Greasy and charged side chains lie close together at this site, so a binder has to solve two chemical problems at once. Covering phenylalanine and leucine keeps them away from water, which is favorable, but covering glutamate, lysine or arginine is costly unless new polar partners replace the water. The site is a mostly helical surface of a PIN domain-containing protein from Sulfolobales, and the binder is an 88-residue minibinder. All structures and binding effects described here are predicted by computation, and none is measured in a laboratory.

Target sequence: MIELRIVMDSYAWIEFFLGSDKGKKVFEILSSVDEILTPDLVLAEIGRKYIREGVDEKTAIERLKFIEENSVILCINSELSVEGAMAYIELLSKAKSEGKNKPSLTDSVLLAISRKYTAKIVTGDEIFKGINEVIFI

Starting binder: DSERLIELKRRLAAARAGDADPDDERSRTLAEFFSDESDPDFSRALNRILREAEDPSELISGLFRAFRRYGGTWEQFRAVLDFILDEQ

Modelled complex:
């Protein structure tokens, strides 16, 4: 009966493809939820990371296609852009109070999506610790 | 169909048939997993995936969705991927 929706960050997808212990947790989460959301920015971040690390283009594209085929890709629009900016202000305040690095643009978009679509964020980023809408891996 | 897709389908079919190397622990894990094909819906899903996938990503995604739906374990999913992709 419970409808559970998640939004995936880049780290979660990368650990999944690595097959690490954290990737095992991601697989279990992906197997237990009704809907998987991926921001379009996350695809771009994953692509950049793979190319920088020397993953060949064919492999990078195949992994990105897997993400596209197994989640709903959310395109950033005007409303989400503003909602992301408001989320950024909140995350920046939290990071400052906790002595942590500034949030990324993607972090702020993840939080905005989480609120707009009632989705839990699957992440290992410490900026999200203590936020109720998070499945920390 | 690319040569890669044909090879991946061949490897998956061989794993289902039990023709993988018996000394490979991944082959034993696969045999255990595929021995549970008593669920006709699972068998039907696997047959559809093999028939309908048009590129390697579609094949892998289809397998992932089947594992999600029919309760495959992470170890089984990983063993299938490692076997059919021939990863180092």
């Amino acid at each position: 009966m419970i409808e559970l929706r998640i939004v995936m960050d880049s780290y979660a997808w990368i650990e999944f493809f690595l097959g690490s212990d954290k990737g095992k947790k991601v697989f279990e989460i992906l197997s237990s939820v009704d809907e998987i959301l991926t921001p379009d920015l996350v695809l771009a971040e994953i692509g950049r990371k793979y190319i920088r690390e020397g993953v060949d283009e064919k492999t990078a594209i195949e992994r990105l296609k897997f993400i596209e085929e197994n989640s709903v890709i959310l395109c950033i629009n005007s409303e989400l852009s503003v909602e992301g900016a408001m989320a950024y202000i909140e995350l920046l305040s939290k990071a400052k109070s906790e002595g942590k690095n500034k949030p990324s643009l993607t972090d702020s978009v993840l939080l905005a999506i989480s609120r707009k679509y009632t989705a839990k964020i699957v992440t290992g980023d410490e900026i999200f610790k203590g936020i109720n809408e998070v499945i920390f891996i | 169909d690319s040569e890669r897709l044909i090879e991946l389908k061949r490897r998956l079919a061989a794993a289902r048939a039990g023709d993988a190397d018996p000394d490979d622990e991944r082959s034993r894990t696969l045999a255990e997993f595929f021995s549970d094909e008593s669920d006709p819906d699972f068998s039907r899903a696997l047959n559809r995936i093999l028939r309908e996938a048009e590129d390697p990503s579609e094949l892998i995604s289809g397998l992932f969705r089947a594992f999600r739906r029919y309760g495959g374990t992470w170890e089984q999913f990983r063993a299938v991927l490692d076997f059919i992709l021939d990863e180092q």

Each round adds mutations to the baseline, the best binder so far. The first baseline is the starting design, which cannot be placed on the target with confidence.

Round 1 makes R4I in helix 1 and F64H and R68K in helix 4, and the variant ranks lower. The mutations remove a positive charge, make an aromatic ring smaller and more polar, and exchange one basic side chain for another. Neither design has a dependable position on the target, so contacts cannot explain the difference. The starting design stays.

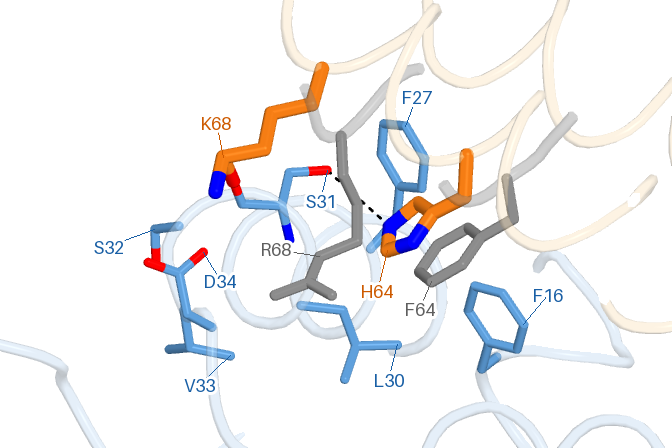
F64H and R68K near target F16, F27, L30 and S31, with old side chains in gray, new ones in orange and target residues in blue. Only one of the repeated predictions is pictured each time, with dashes for its possible hydrogen bonds; the description keeps to bonds found in a majority of the models.

In round 2, the loop mutations D55S, L85F and D86P give a design predicted to bind better. It has a defined pose, in which binder F85 rests against target F17, E62 and R63, S55 grazes target E62, and P86 has no consistent partner. The larger ring may supply an anchor, and losing two aspartates may ease repulsion from the target's acidic groups, but no single mutation can be credited. All three enter the baseline.

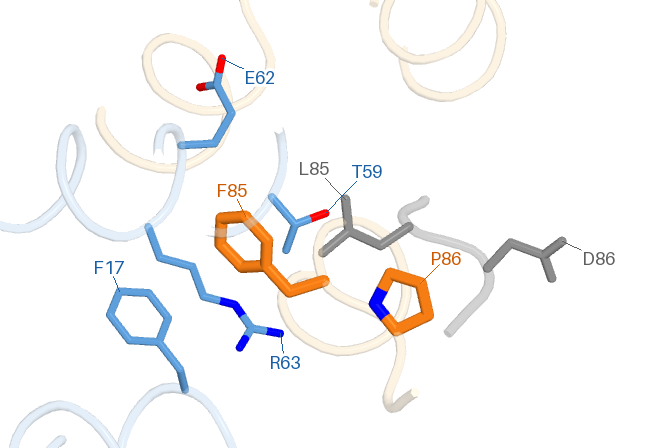
L85F and D86P with target F17, T59, E62 and R63, the old binder superimposed on the new pose.

Round 3 pairs S55N with G72L, both in loops, and ranks lower than the baseline. Beforehand, S55 only brushes target E62 and G72 only brushes target F27; afterwards, the binder's placement is uncertain. Such light contacts explain little. Glycine permits backbone angles that leucine resists, so the cost may lie in the turn between binder helices 4 and 5.

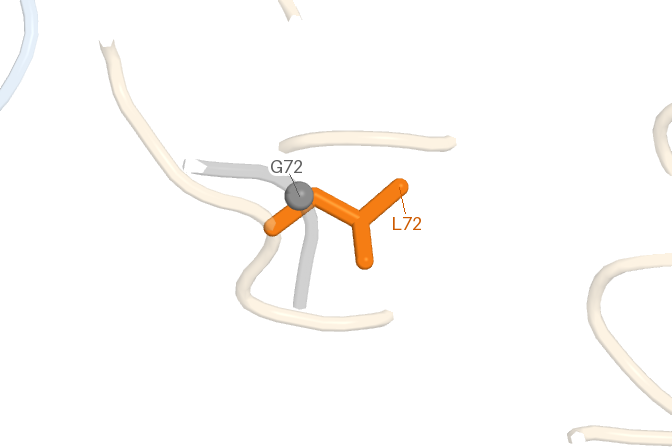
G72L, with no target residue near enough to be drawn.

With S57K and F85Y, round 4 is predicted to bind more weakly. In the baseline, S57 on helix 4 nestles against target E62 and hydrogen-bonds to it, partly through backbone, while F85 lies against target F17, E62 and R63. The variant has no reliable pose. Lysine might seem a natural partner for glutamate, but it may be too long for this close fit, and tyrosine's hydroxyl may be awkward to bury.

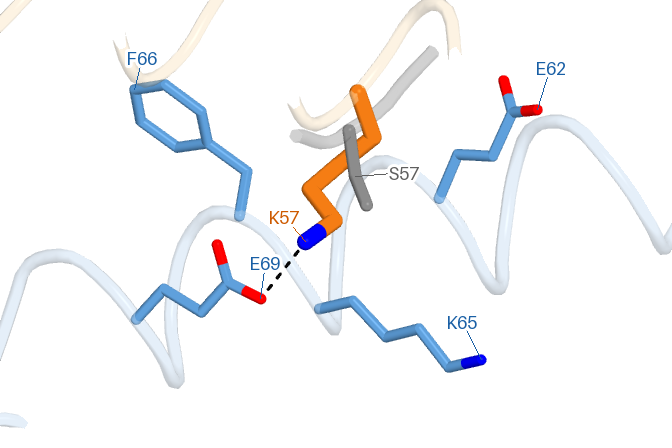
S57K beside target E62, K65, F66 and E69.

Round 5 combines E58T, S61P and G72L, and it ranks far lower. Baseline S61, in helix 4, hydrogen-bonds to target E69 and N70, whereas E58 and G72 make only glancing contact with target E69 and F27, respectively. No clear binding mode remains. Proline is a plausible cause, since it removes the hydroxyl and interrupts the helix's own hydrogen bonding, though it is not tested alone.

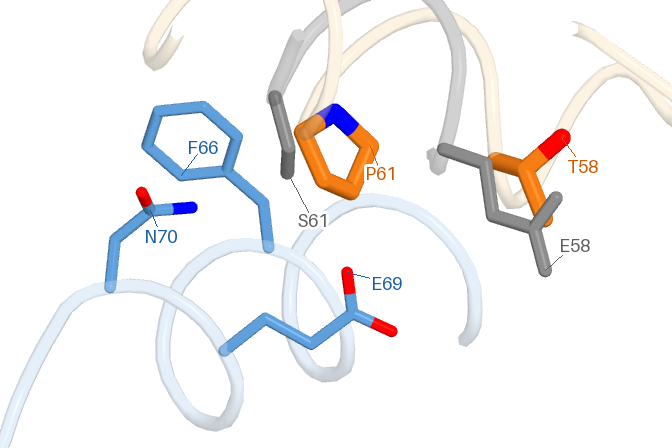
S61P and E58T with target F66, E69 and N70.

Round 6 brings in F77L, R78T, P86Q and E87I, and predicted binding is worse. On baseline helix 5, F77 sits against target F16 and F27, and R78 just reaches target G19. In the tail, E87 skims target L18 and P86 makes no lasting contact. The variant cannot be placed reliably. F77 has the most packing to lose, and a branched leucine may fit poorly against the target's rings.

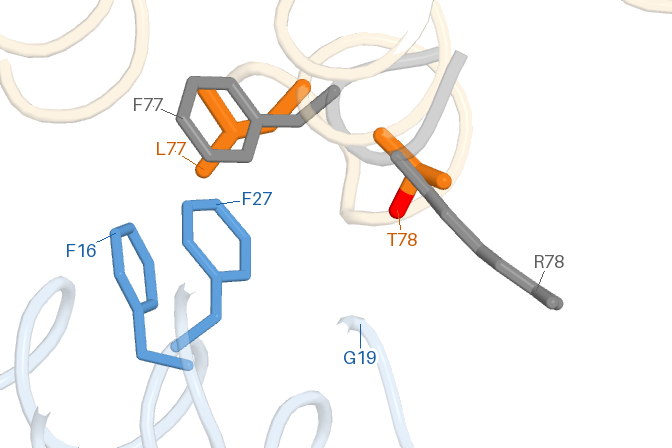
F77L and R78T near target F16, G19 and F27.

The round 7 variant, carrying S57Q, I60E, F85E and Q88M, ranks lower. Glutamates replace I60, which leans on target F66, and F85, which covers target F17 and lies beside target E62. The hydrogen-bonding S57 also becomes longer, while Q88 has only faint contact with target G54, V55 and D56 to give up. The pose becomes uncertain, plausibly because negative charges are hard to bury against aromatic rings near another acid.

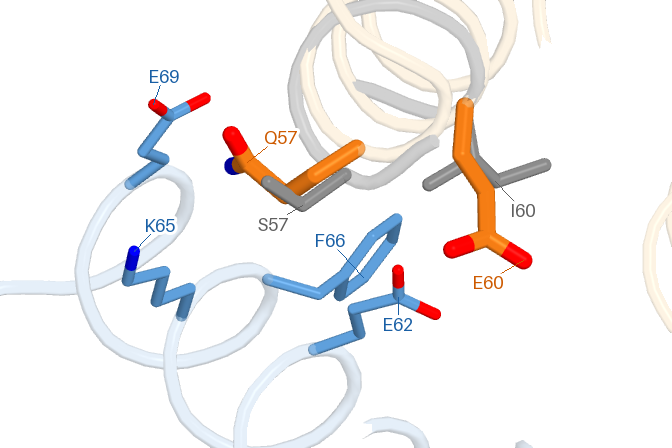
S57Q and I60E alongside target E62, K65, F66 and E69.

Round 8 tries F64V and L81V, and the result is predicted to bind far more weakly. Baseline F64 reaches from helix 4 to target F27, L30, F66 and N70, while L81 on helix 5 lightly meets target F16 and F17. With the valines there is no convincing pose. Valine is hydrophobic, but it is probably too short to fill the ring's space, and its branching near the backbone is less comfortable in a helix.

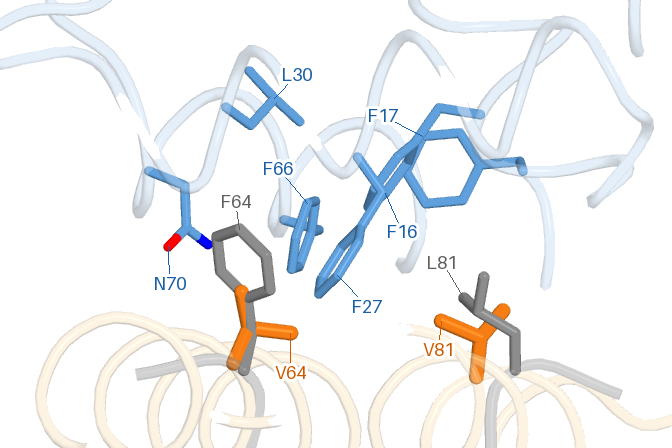
F64V and L81V among target F16, F17, F27, L30, F66 and N70.

D1M, F64T and F85E make up round 9, which ranks far lower. In the baseline, the terminal D1 lies against target K58, close to the like charge of target E62. The other mutations replace the well-packed F64 and F85 rings with a small polar group and an acid, and the variant finds no settled position. Lost hydrophobic burial is the likeliest explanation.

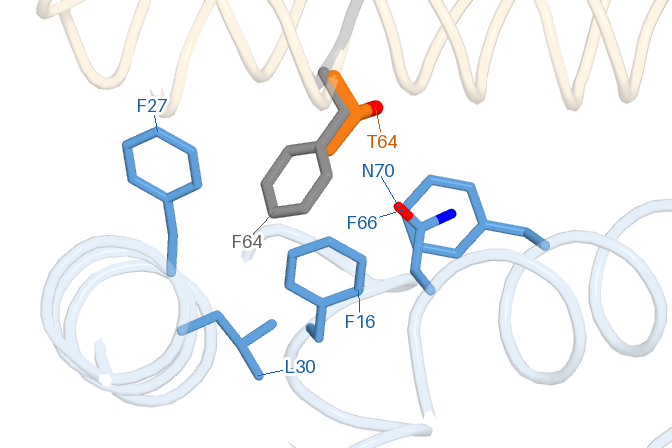
F64T with target F16, F27, L30, F66 and N70.

Round 10 tests D1M with E87N and ranks about level with the baseline, which is kept. M1 has no regular target contact, so both the contact with target K58 and the possible repulsion from target E62 disappear. N87 grazes target F17, L18 and R63, where E87 grazes only L18. Both positions appear tolerant, which suggests that the drop in round 9 comes from replacing the phenylalanines.

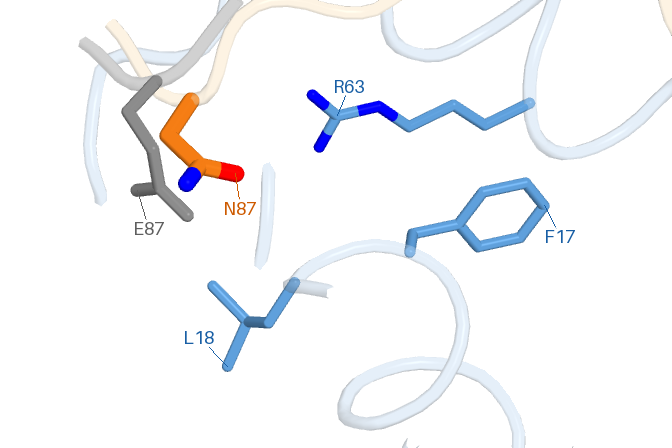
E87N near target F17, L18 and R63.

Round 11 introduces I60F, S61F and W74S, and this design is predicted to bind far worse. Baseline W74, on helix 5, spreads across target G19, G23, K24 and F27, where the glycines leave room for a broad ring. Serine cannot cover that surface. Meanwhile, new rings may crowd the spot where I60 meets target F66, and F61 lacks the hydroxyl that S61 offers to target E69 and N70. Any of these could account for the loss of a trustworthy pose.

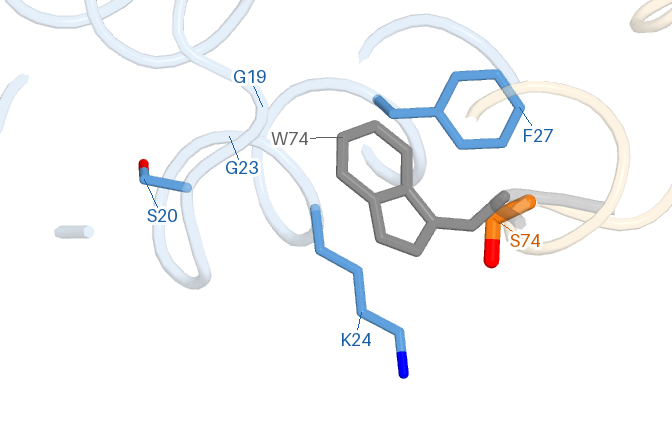
W74S with target G19, S20, G23, K24 and F27, the variant superimposed on the earlier design's pose.

In round 12, D1N and E87D leave predicted binding essentially unchanged. N1 gives up the contact with target K58, and D87 brushes target L18 much as glutamate does. As in round 10, these contacts near the chain ends seem to count for little. The round 2 design remains the baseline.

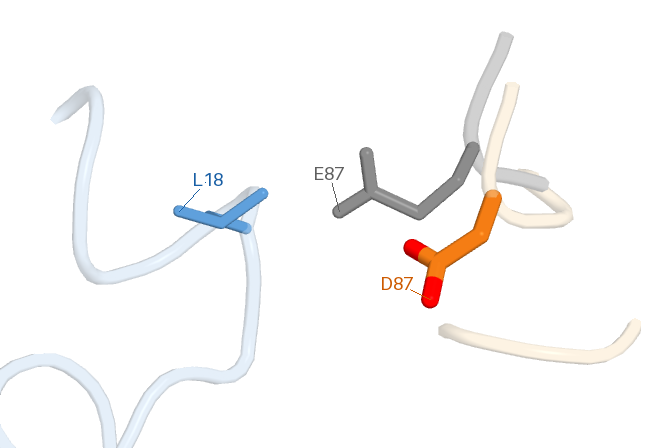
E87D next to target L18.

Round 13 applies S55R, F64L and R65Y, and the design ranks lower. In the baseline, S55 is in marginal contact with target E62, as is R65 with target E69 and N70, while F64 is firmly seated among target F27, L30 and F66. The variant's placement is unresolved. Leucine may be an imperfect substitute for the flat ring, although the other two mutations could also contribute.

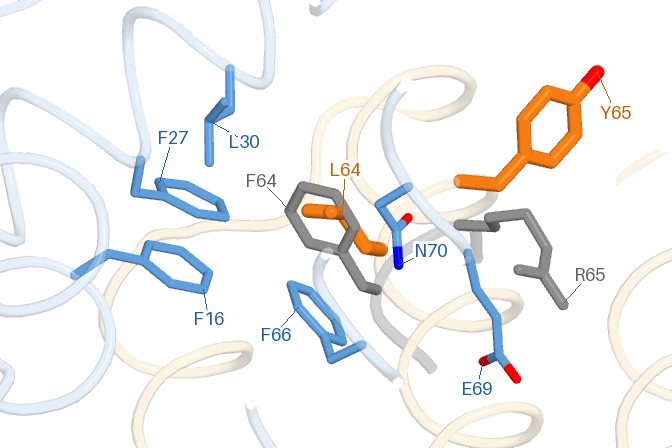
F64L and R65Y with target F16, F27, L30, F66, E69 and N70.

S55V and R68G, in round 14, weaken predicted binding. Baseline R68, on helix 4, hydrogen-bonds to the backbone of target L30 and V33 and lies along target S31, whereas S55 hardly engages target E62. The variant has no well-defined pose. Glycine has no side chain to reach across and also tends to loosen a helix, so either effect may be at work.

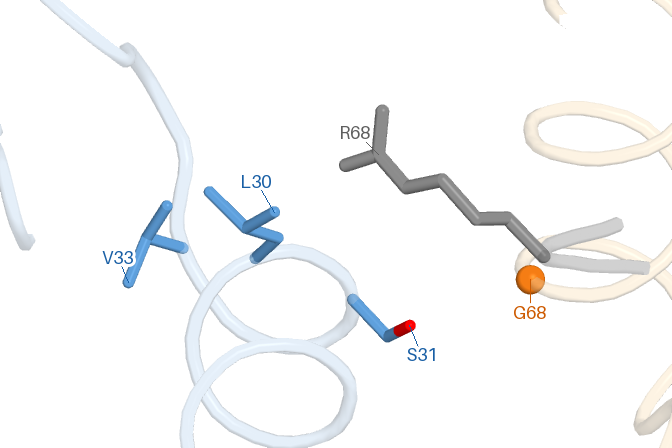
R68G opposite target L30, S31 and V33.

Round 15 changes helix 5 with F77I and R78S, and it ranks lower. The baseline contacts, F77 against target F16 and F27 and R78 at the edge of target G19, give way to an uncertain pose. The result resembles round 6, but both rounds pair a branched residue at binder position 77 with loss of R78, so the two effects cannot be separated.

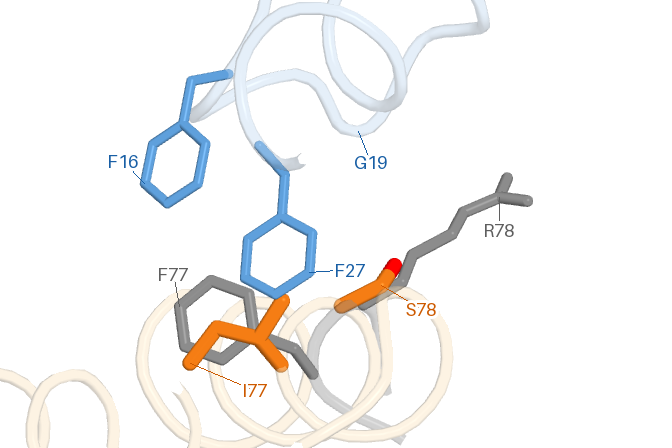
F77I and R78S beside target F16, G19 and F27.

Round 16 makes S35R, E58Q, R68K and F77M, and the design is predicted to bind far more tightly. M77 keeps the contact with target F16 and F27. K68 still lies along target S31 and hydrogen-bonds to the backbone of target L30, though no longer to V33. Q58 touches target E69 as lightly as E58 does, and position 35, in binder helix 2, has no steady partner before or after. Elsewhere, binder S61 now presses against target F66, and L81 against target F16.

Flexible, unbranched methionine may let the helices settle in a way that phenylalanine, leucine and isoleucine do not. E58Q may also relieve repulsion from target E69. Neither idea is tested in isolation, and all four mutations join the baseline, including R68K, which is also part of the lower-ranking set in round 1.

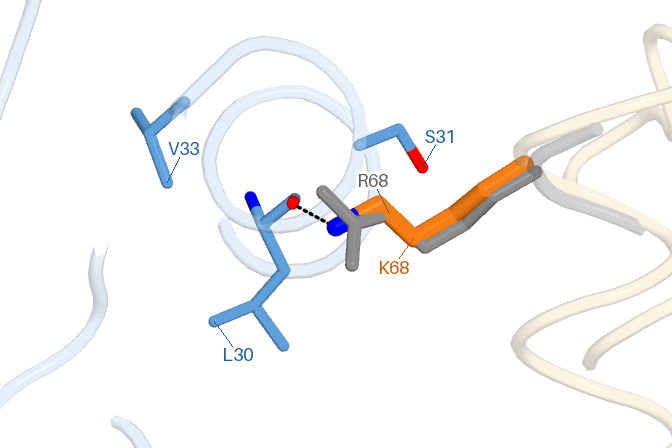
R68K with target L30, S31 and V33.

Round 17 adds E32D and I60M, and the variant ranks higher. Binder position 32, in helix 2, has no consistent target contact with either acid. M60 rests on target F66 as I60 does, but its surroundings shift: S57 gains a hydrogen bond to target E69, and F85 gains contact with target F66 and a backbone hydrogen bond with target R63. K68 loses its bond to target L30. Methionine may allow a closer fit around target F66, though an indirect effect of E32D cannot be excluded. Both mutations are kept.

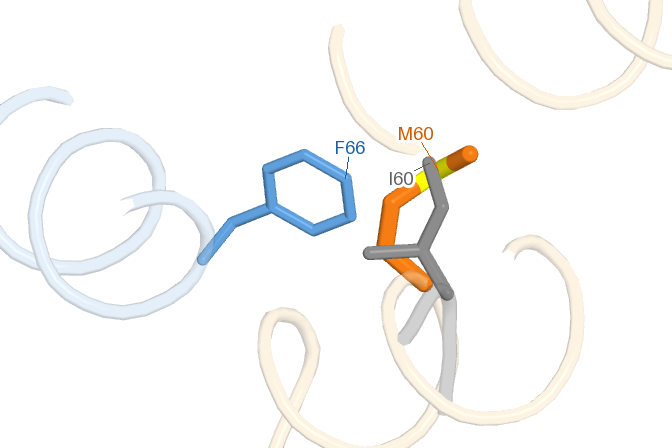
I60M against target F66.

The round 17 design is the best overall, ranking far higher than the start and having a confidently predicted interface. It carries E32D, S35R, D55S, E58Q, I60M, R68K, F77M, L85F and D86P.

Final binder: DSERLIELKRRLAAARAGDADPDDERSRTLADFFRDESDPDFSRALNRILREAESPSQLMSGLFRAFKRYGGTWEQMRAVLDFIFPEQ

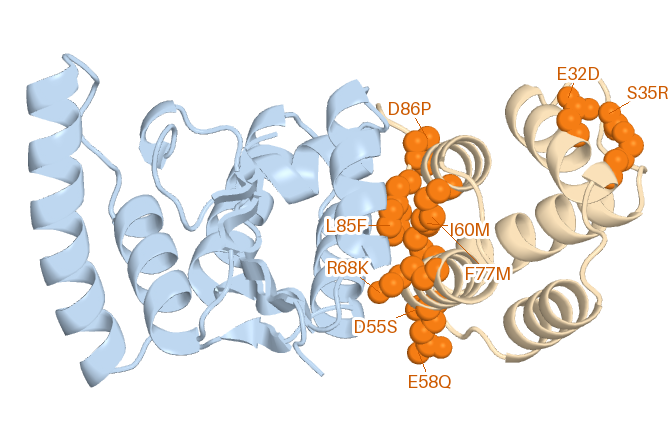
The whole final complex, with the target in pale blue, the binder in pale orange and side chains that differ from the start as orange spheres.

The predictions favor a binder that covers the target's exposed phenylalanines using helices 4 and 5 and the tail. Large aromatic side chains suit three positions: F64 against target F16, F27, L30 and F66; W74 over target G19, G23, K24 and the neighboring rings; and F85 against target F17, E62, R63 and F66. Between them, the best design uses flexible hydrophobic residues, with M60 on target F66, M77 on target F16 and F27, and L81 on target F16. These preferences are inferred from mutations made in groups.

At the polar edge, the predictions favor small hydrogen-bonding residues, with S57 meeting target E62 and E69, and S61 meeting target E69 and N70. A neutral residue at binder position 58 and a long basic one at 68 fit the same picture. Binder R78 rests on target G19, and in the tail P86 makes a backbone hydrogen bond and E87 a salt bridge with target R63, although position 87 tolerates substitution in an earlier baseline.

The changes to avoid are those that accompany weaker predicted binding: smaller or more polar residues at binder positions 64, 74 and 85, bulk in place of S57 or S61, an acid or a ring at 60, a branched residue at 77 together with loss of R78, proline or glycine within helix 4, and leucine in place of the loop residue G72.